# Modelled changes to a minibinder for a DUF3795 protein

The target is a DUF3795 domain-containing protein from Bdellovibrionota.

Target sequence: MSLQEIKSKLKELAFERTIPFCYGCYIKCPSGVCKSCGTDDLMRHLEGVGVEYGTDWVIESIVEEELEAVDLEEIFSQMIEELYGEEIQIGFISKSTSLAIKELDPIAWNIARGEYIDSLIEDESIMEVGCDYYWIHDLESL

Starting binder: GLSPEEEARRARATIFRLKERILEAQAAARRARSGRRRRELKREIRVLHGIAEILVALFGPPQ

The predicted pose of the binder on its target:
Amino acid sequence: MSLQEIKSKLKELAFERTIPFCYGCYIKCPSGVCKSCGTDDLMRHLEGVGVEYGTDWVIESIVEEELEAVDLEEIFSQMIEELYGEEIQIGFISKSTSLAIKELDPIAWNIARGEYIDSLIEDESIMEVGCDYYWIHDLESL
Amino acid sequence: GLSPEEEARRARATIFRLKERILEAQAAARRARSGRRRRELKREIRVLHGIAEILVALFGPPQ
Repeated sequence: MSLQEIKSKLKELAFERTIPFCYGCYIKCPSGVCKSCGTDDLMRHLEGVGVEYGTDWVIESIVEEELEAVDLEEIFSQMIEELYGEEIQIGFISKSTSLAIKELDPIAWNIARGEYIDSLIEDESIMEVGCDYYWIHDLESL
Repeated sequence: GLSPEEEARRARATIFRLKERILEAQAAARRARSGRRRRELKREIRVLHGIAEILVALFGPPQ
């Protein structure tokens, strides 16, 4: 599923999971019009969470509640170990490859991690939702 | 206790203050830089919203 298709699906899910809500009268408006004051200028109500305008906050709430965020450090460590092996031998010393690289140059580690994450975003493998990243295939499962 | 009219008046005033606090908390959540702070604000919004809904169910819309 493309990134645009995922975003559209999540927006549809947000509408499906919410009800129109009149903030002025503070009531649910399932018909799309407030029966108390007549307005059609309505927020979205997400049960057990709250009310706001728009769907982006609904998407964030659903994703944060139902999925686990990607552990960026962990997936980068795994990629490093896939590339260079799980352990590195330096003379008589054997050490975790990812730990060894990170300890030797933590600045380069952070830069390379950022580049890897950027490549996953460009590849449409992960997507940012709120403050976190999620696998596209997990978002497809909602 | 309070008369029905005074209870309704106090309820409307409380709903108004809750709505203001909710908007303030939402604005703060949009600015929050940590997940922990955002979760705290979302929990506060949930509580305030629940109270406002109960008051409207009991005393009618504030306007």

Nothing here is measured: all structures and outcomes are computed predictions.

## Around target Tyr23 and Tyr26

Round 1 applies I22M, E53W, V56I and Q63I to the starting binder, the first template. Binder Glu53 and Val56 rest on target Tyr26, Gln63 meets target Gly24, and Ile22 grazes target Tyr23 and Tyr26. Predicted binding outlook: strongly negative. Trp53 reaches target Phe21, Tyr26 and Lys28, but binder His49 loses target Phe21 and Val51. The bulky indole may crowd that histidine.

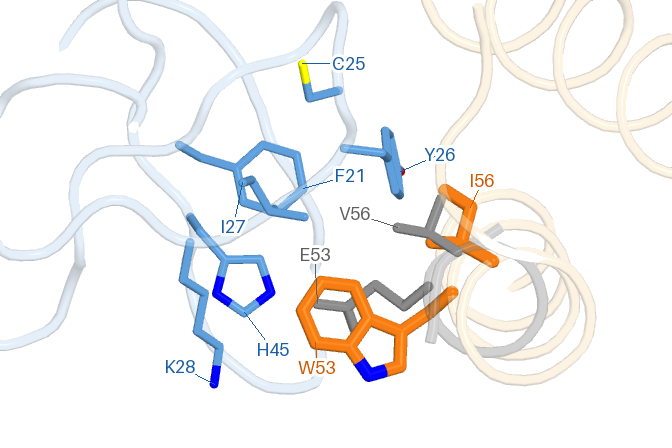
E53W and V56I near target Phe21, Tyr26 and Lys28, with old side chains gray, new ones orange and target residues blue. In every panel, a dashed line is a polar contact in that particular model; the description keeps to bonds found in a majority of the models.

Round 2 tries K19P. Binder Lys19 lies against target Tyr23 and Tyr26 and hydrogen-bonds to the target backbone at Tyr23 and Gly24. Given K19P, binding is expected to fall far short of the template's. No reliable pose emerges. Proline cannot donate those bonds and probably distorts helix 1.

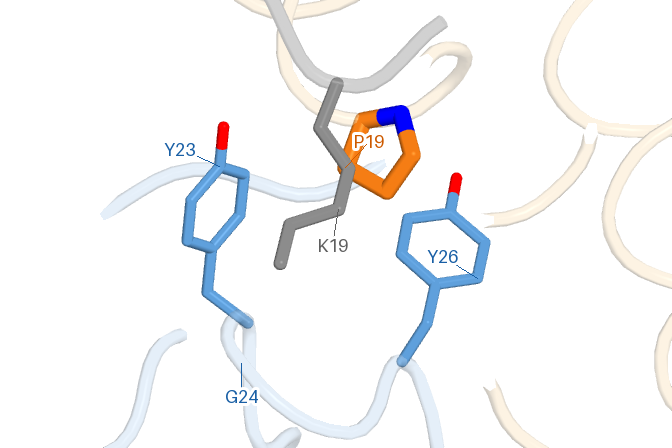
K19P beside target Tyr23, Gly24 and Tyr26.

Round 3 makes A52Y, where binder Ala52 sits against target Tyr26. For this binder, the change is predicted to hinder binding severely. The model cannot place it with confidence, suggesting room for a methyl group but not a ring.

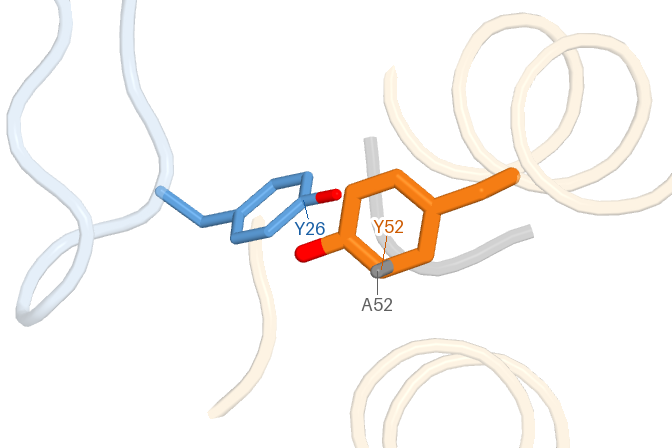
A52Y beside target Tyr26.

Round 4 combines K19E, Q26P and K42L. Besides Lys19's contacts, these involve binder Gln26's hydrogen bond to the target Val51 backbone and Lys42's salt bridge to target Glu64. With them, modelled binding comes out far weaker than the template's. The pose is uncertain; either charge reversal or a proline within a helix could be responsible.

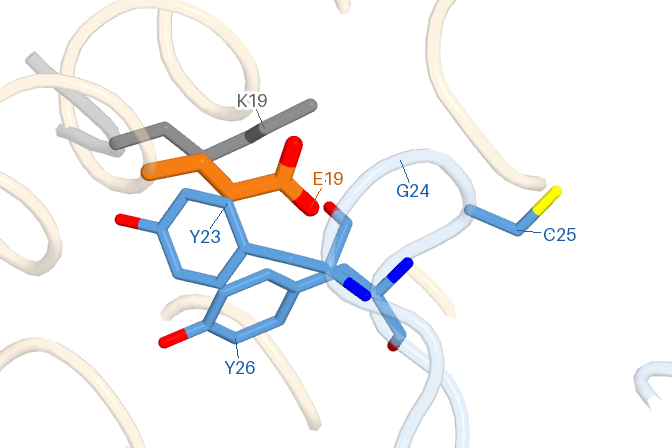
K19E laid onto the template's pose, near target Tyr23, Gly24 and Tyr26.

Round 5 brings K19R, L23M, V56I and P61K. Binder Lys19 and Leu23 touch target Tyr23, while Val56 and Pro61 touch target Tyr26 and Cys25 respectively. Computed binding outlook: strongly negative. No dependable complex forms. Keeping position 19 positive does not protect this combination, though the cause is unresolved.

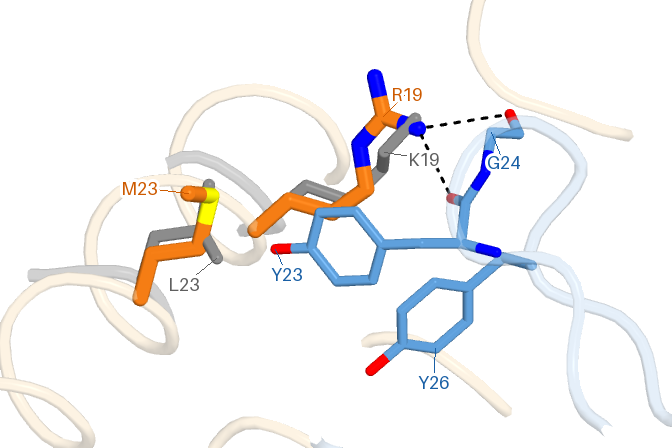
K19R and L23M near target Tyr23, Gly24 and Tyr26.

## Target Val49, Glu52 and the acidic helix

Round 6 introduces Q26N, R38H and Q63N. Binder Gln26 contacts target Val51 and Glu52, Arg38 pairs with target Glu60, and Gln63 meets target Gly24. The variant is expected to surpass the template in binding, and replaces it. Asn26 keeps the Val51 backbone bond and adds a hydrogen bond to Glu52, while salt bridges to target Glu60 and Glu64 disappear. The shorter amide may suit this strand better, but is not tested alone.

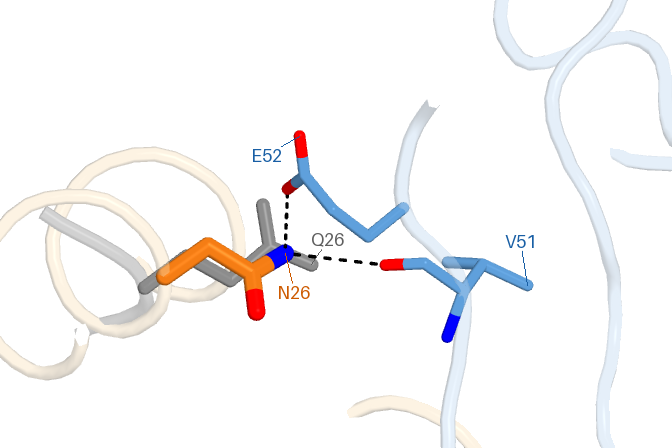
Q26N beside target Val51 and Glu52.

Round 7 tests L23F, R46M and P61K, whose old residues touch target Tyr23, Gly48 and Cys25 respectively. The set is predicted to hinder binding greatly. Met46 gains packing and a backbone hydrogen bond with target Val49, and Lys61 retains Cys25, but Phe23 only skims Tyr23. A rigid ring may fit there less well than leucine.

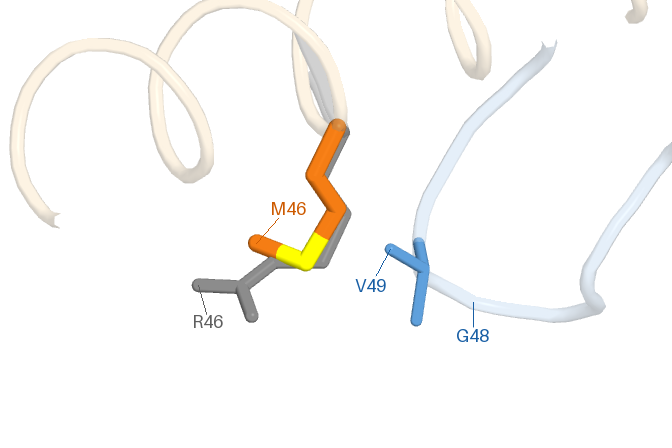
R46M beside target Gly48 and Val49.

Round 8 joins R30I, K42R and A52Y. In this template, binder Arg30 pairs with target Glu52, Lys42 brushes target Val49 and Trp57, and Ala52 meets target Tyr26. With these changes, computed binding comes out far weaker. There is no trustworthy pose, as with A52Y alone, which could suffice to explain it.

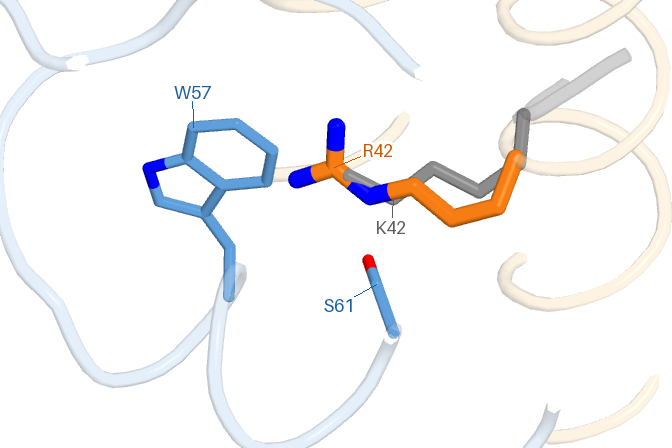
K42R near target Trp57 and Ser61.

Round 9 takes K42R alone, replacing the same loosely engaged lysine. Predicted binding outlook: positive, and this becomes the template. Arg42 forms a salt bridge with target Glu52, which loses its hydrogen bond from binder Asn26. Binder Arg46 and Asn63 gain bonds to the target backbone at Val49 and Gly24. Arginine's longer reach probably helps, a benefit apparently masked in round 8.

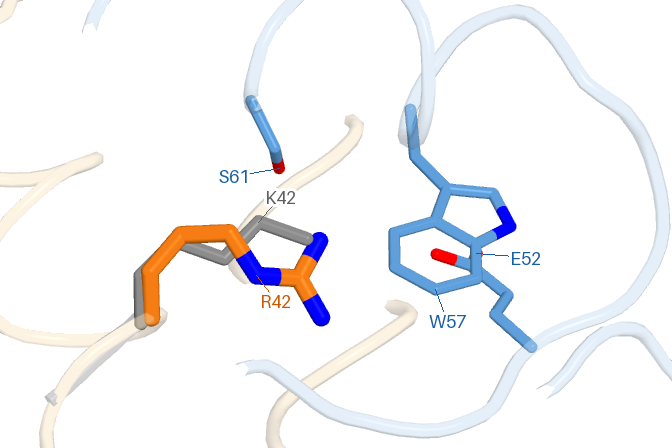
K42R with target Glu52, Trp57 and Ser61.

Round 10 makes S34L, G35M, R42W and N63L. Binder Ser34 and Gly35 graze target Cys131; Arg42 and Asn63 hold the bonds just described. Given these changes, binding is expected to fall far below the template's. Placement becomes unreliable, plausibly in part because tryptophan cannot form Arg42's salt bridge.

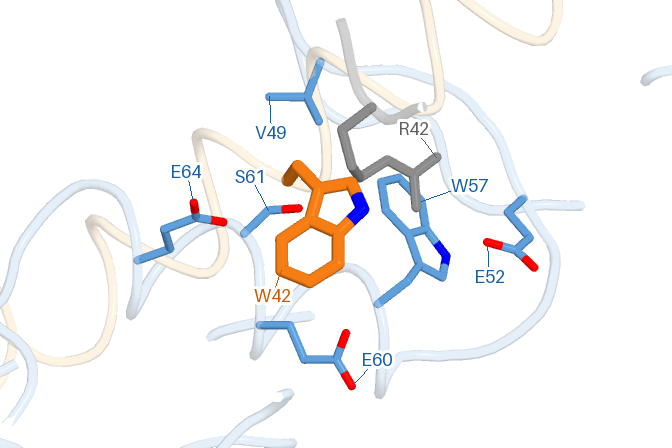
R42W laid onto the template's pose, near target Val49, Glu52 and Trp57.

## The aromatic patch and neighboring strand

Round 11 tries G35S, A52K and E53D. Binder Gly35 lies by target Cys131, and Ala52 and Glu53 lean on target Tyr26. For this binder, the trio sharply hinders modelled binding. No convincing pose remains; lysine may be too large for position 52.

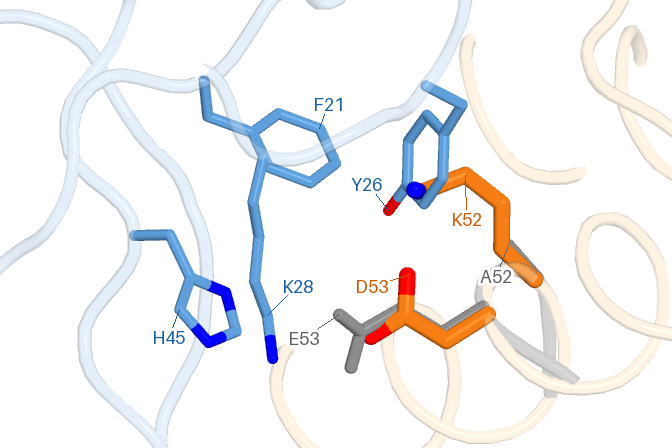
E53D and A52K laid onto the template's pose, near target Phe21, Tyr26 and Lys28.

Round 12 applies L23K, R30I and R46A. Binder Leu23 touches target Tyr23, Arg30 pairs with target Glu52, and Arg46 covers target Gly48 and Val49. Predicted binding comes out weaker than the template's. Lys23 gains a salt bridge to Glu52, but positions 30 and 42 lose theirs, probably a poor exchange. Ala46 loses Gly48 yet keeps the Val49 hydrogen bond, which uses only backbone atoms.

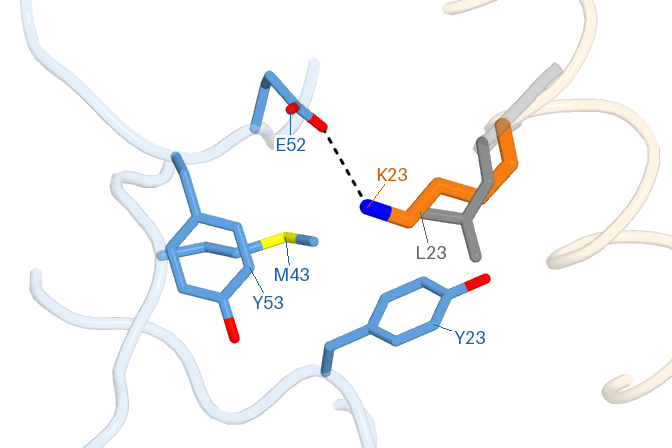
L23K near target Tyr23, Met43 and Glu52.

Round 13 combines I22V, I45F and A52W. Binder Ile22 and Ala52 rest on target Tyr23 and Tyr26 respectively, and Ile45 skims target Val49 through Val51. Modelled binding outlook: strongly negative. The binder has no assured position, again consistent with crowding at 52.

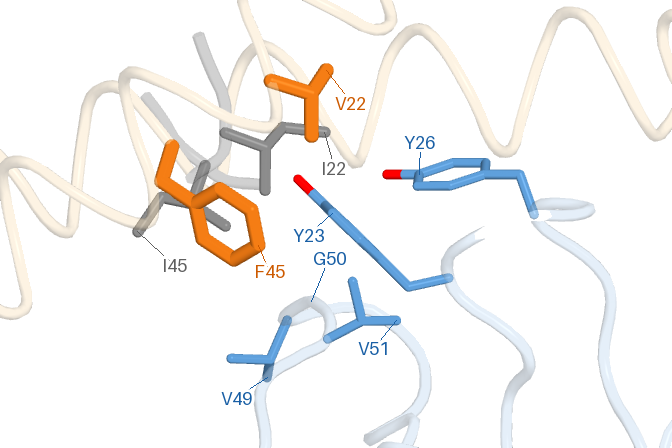
I45F and I22V near target Tyr23, Tyr26, Val49 and Val51.

Round 14 introduces L23R, R39K, R46K and P61I. The old residues contact target Tyr23, Glu64, Gly48 with Val49, and Cys25, in that order. The variant is expected to bind far less well than the template. Arg23 pairs with target Glu52 while binder Arg42 lets go, and contacts with Glu64 and Cys25 fade. As in round 12, a positive residue at 23 may compete with Arg42.

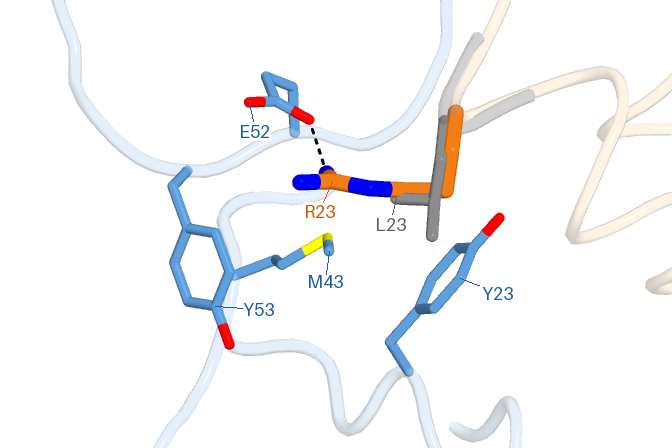
L23R near target Tyr23, Met43 and Glu52.

Round 15 shortens three side chains through I22V, I45A and E53D. Binder Ile22 touches target Tyr23, Ile45 brushes the target's Val49 strand, and Glu53 meets target Tyr26. Together they are predicted to hinder binding badly. All three now make little or no contact, and binder Lys19 and Arg46 each lose a backbone hydrogen bond. Side-chain packing may help hold those bonds in register.

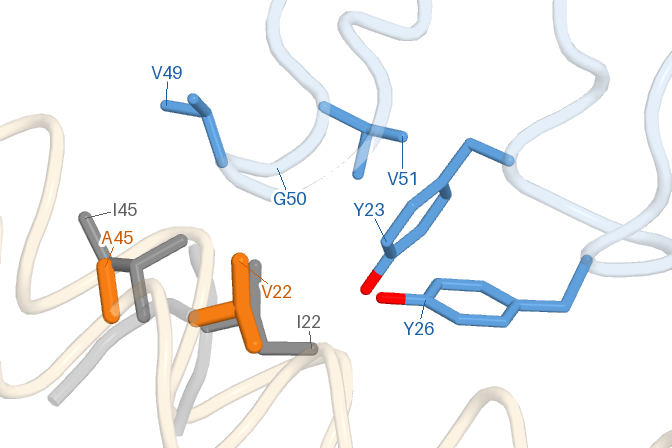
I22V and I45A near target Tyr23, Tyr26, Val49 and Val51.

Round 16 tests F16H, R31A, R33K and E53L. Binder Phe16 and Arg31 have no lasting target contact, Arg33 grazes target Cys131, and Glu53 rests on target Tyr26. With these changes, computed binding comes out stronger, and the variant becomes the template. Leu53 touches both target Phe21 and Tyr26, while the other three stay unengaged. A nonpolar side chain replacing a charge beside two rings is the likeliest explanation, though it is not isolated.

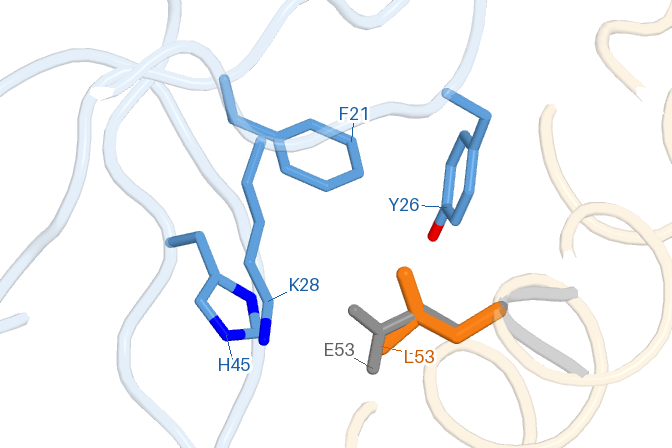
E53L near target Phe21, Tyr26, Lys28 and His45.

## Target Cys25 and the nearby rings

Round 17 makes L53I, P61A and N63Y. Binder Leu53 spans target Phe21 and Tyr26; Pro61 and Asn63 touch target Cys25. Predicted binding outlook: negative. Ile53 loses Phe21, Ala61 keeps Cys25, and Tyr63 hydrogen-bonds to target Ser36. Isoleucine branches nearer the backbone and may cover the two rings less well.

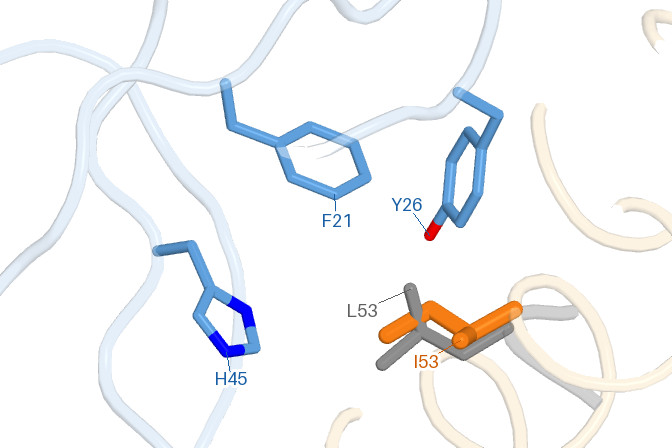
L53I near target Phe21, Tyr26 and His45.

Round 18 brings I22D, L23A, A32Q and A52L. Binder Ile22 and Leu23 share target Tyr23, Ala32 has no stable partner, and Ala52 meets target Tyr26. Given this set, binding is expected to fall far short of the template's. The pose is unresolved. Stripping nonpolar cover from Tyr23 and enlarging position 52 are both plausible causes.

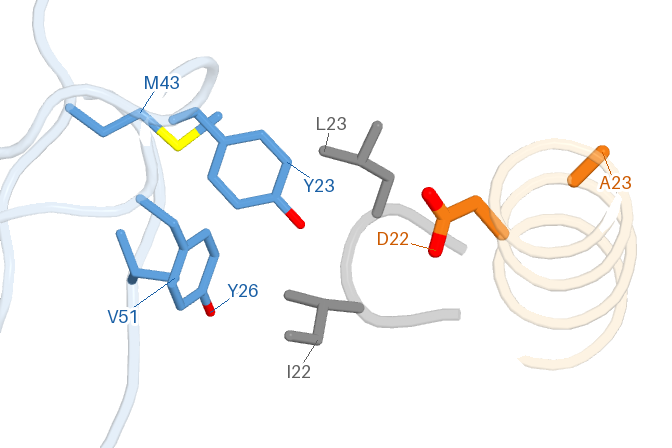
I22D and L23A laid onto the template's pose, near target Tyr23, Tyr26 and Met43.

Round 19 tries L23F, H38K, R42V and P61I. Binder Leu23 and Pro61 touch target Tyr23 and Cys25 respectively, His38 grazes target Glu60, and Arg42 pairs with target Glu52. For this binder, the combination greatly hinders predicted binding. Lys38 gains a salt bridge to Glu60, but the other three lose most or all contact. That bridge apparently cannot compensate.

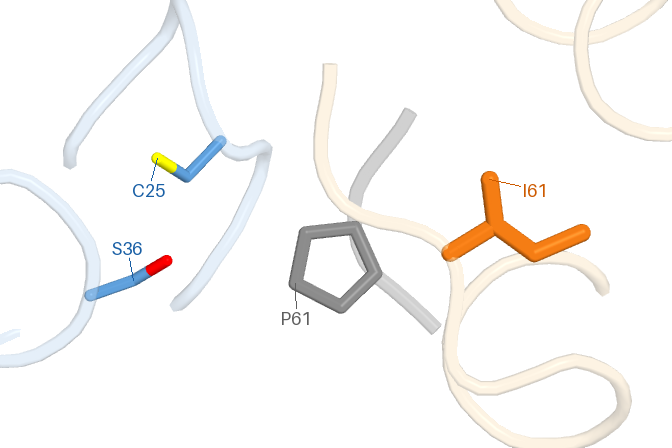
P61I near target Cys25 and Ser36.

## The whole interface

The best design is the round 16 template, carrying F16H, Q26N, R31A, R33K, R38H, K42R, E53L and Q63N. Its interface is confidently modelled, and its predicted binding is far better than the starting binder's.

Final sequence: GLSPEEEARRARATIHRLKERILEANAAARAAKSGRRHRELRREIRVLHGIALILVALFGPPN

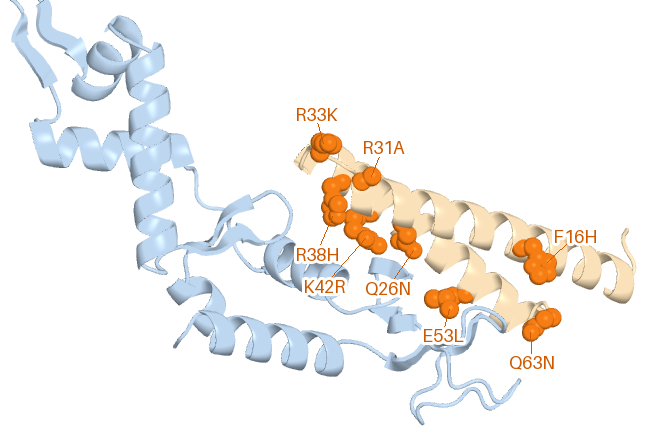
The final complex, target pale blue and binder pale orange, with side chains that differ from the start as orange spheres.

The predictions favor closely fitted aliphatic side chains on the target's rings: binder Ile22 and Leu23 on target Tyr23, Ala52 and Val56 on target Tyr26, and Leu53 across target Phe21 and Tyr26. Binder Lys19 supplies hydrogen bonds to the target backbone, and His49, never varied, bonds to target Tyr26 and His45. Binder Arg46 lies on target Gly48 and Val49, and the Pro61–Asn63 tail on target Cys25.

They also favor a polar cluster at target Glu52, with binder Arg30 and Arg42 providing positive charge and Asn26 bonding to the adjacent backbone. Salt bridges to target Glu60 and Glu64 appear less important.

They disfavor proline at binder position 19 and tyrosine at 52, each tested alone. Evidence from combined changes also argues against other large residues at 52, positive or aromatic residues at 23, shortening the side chains at 22 and 45, and giving up Arg42.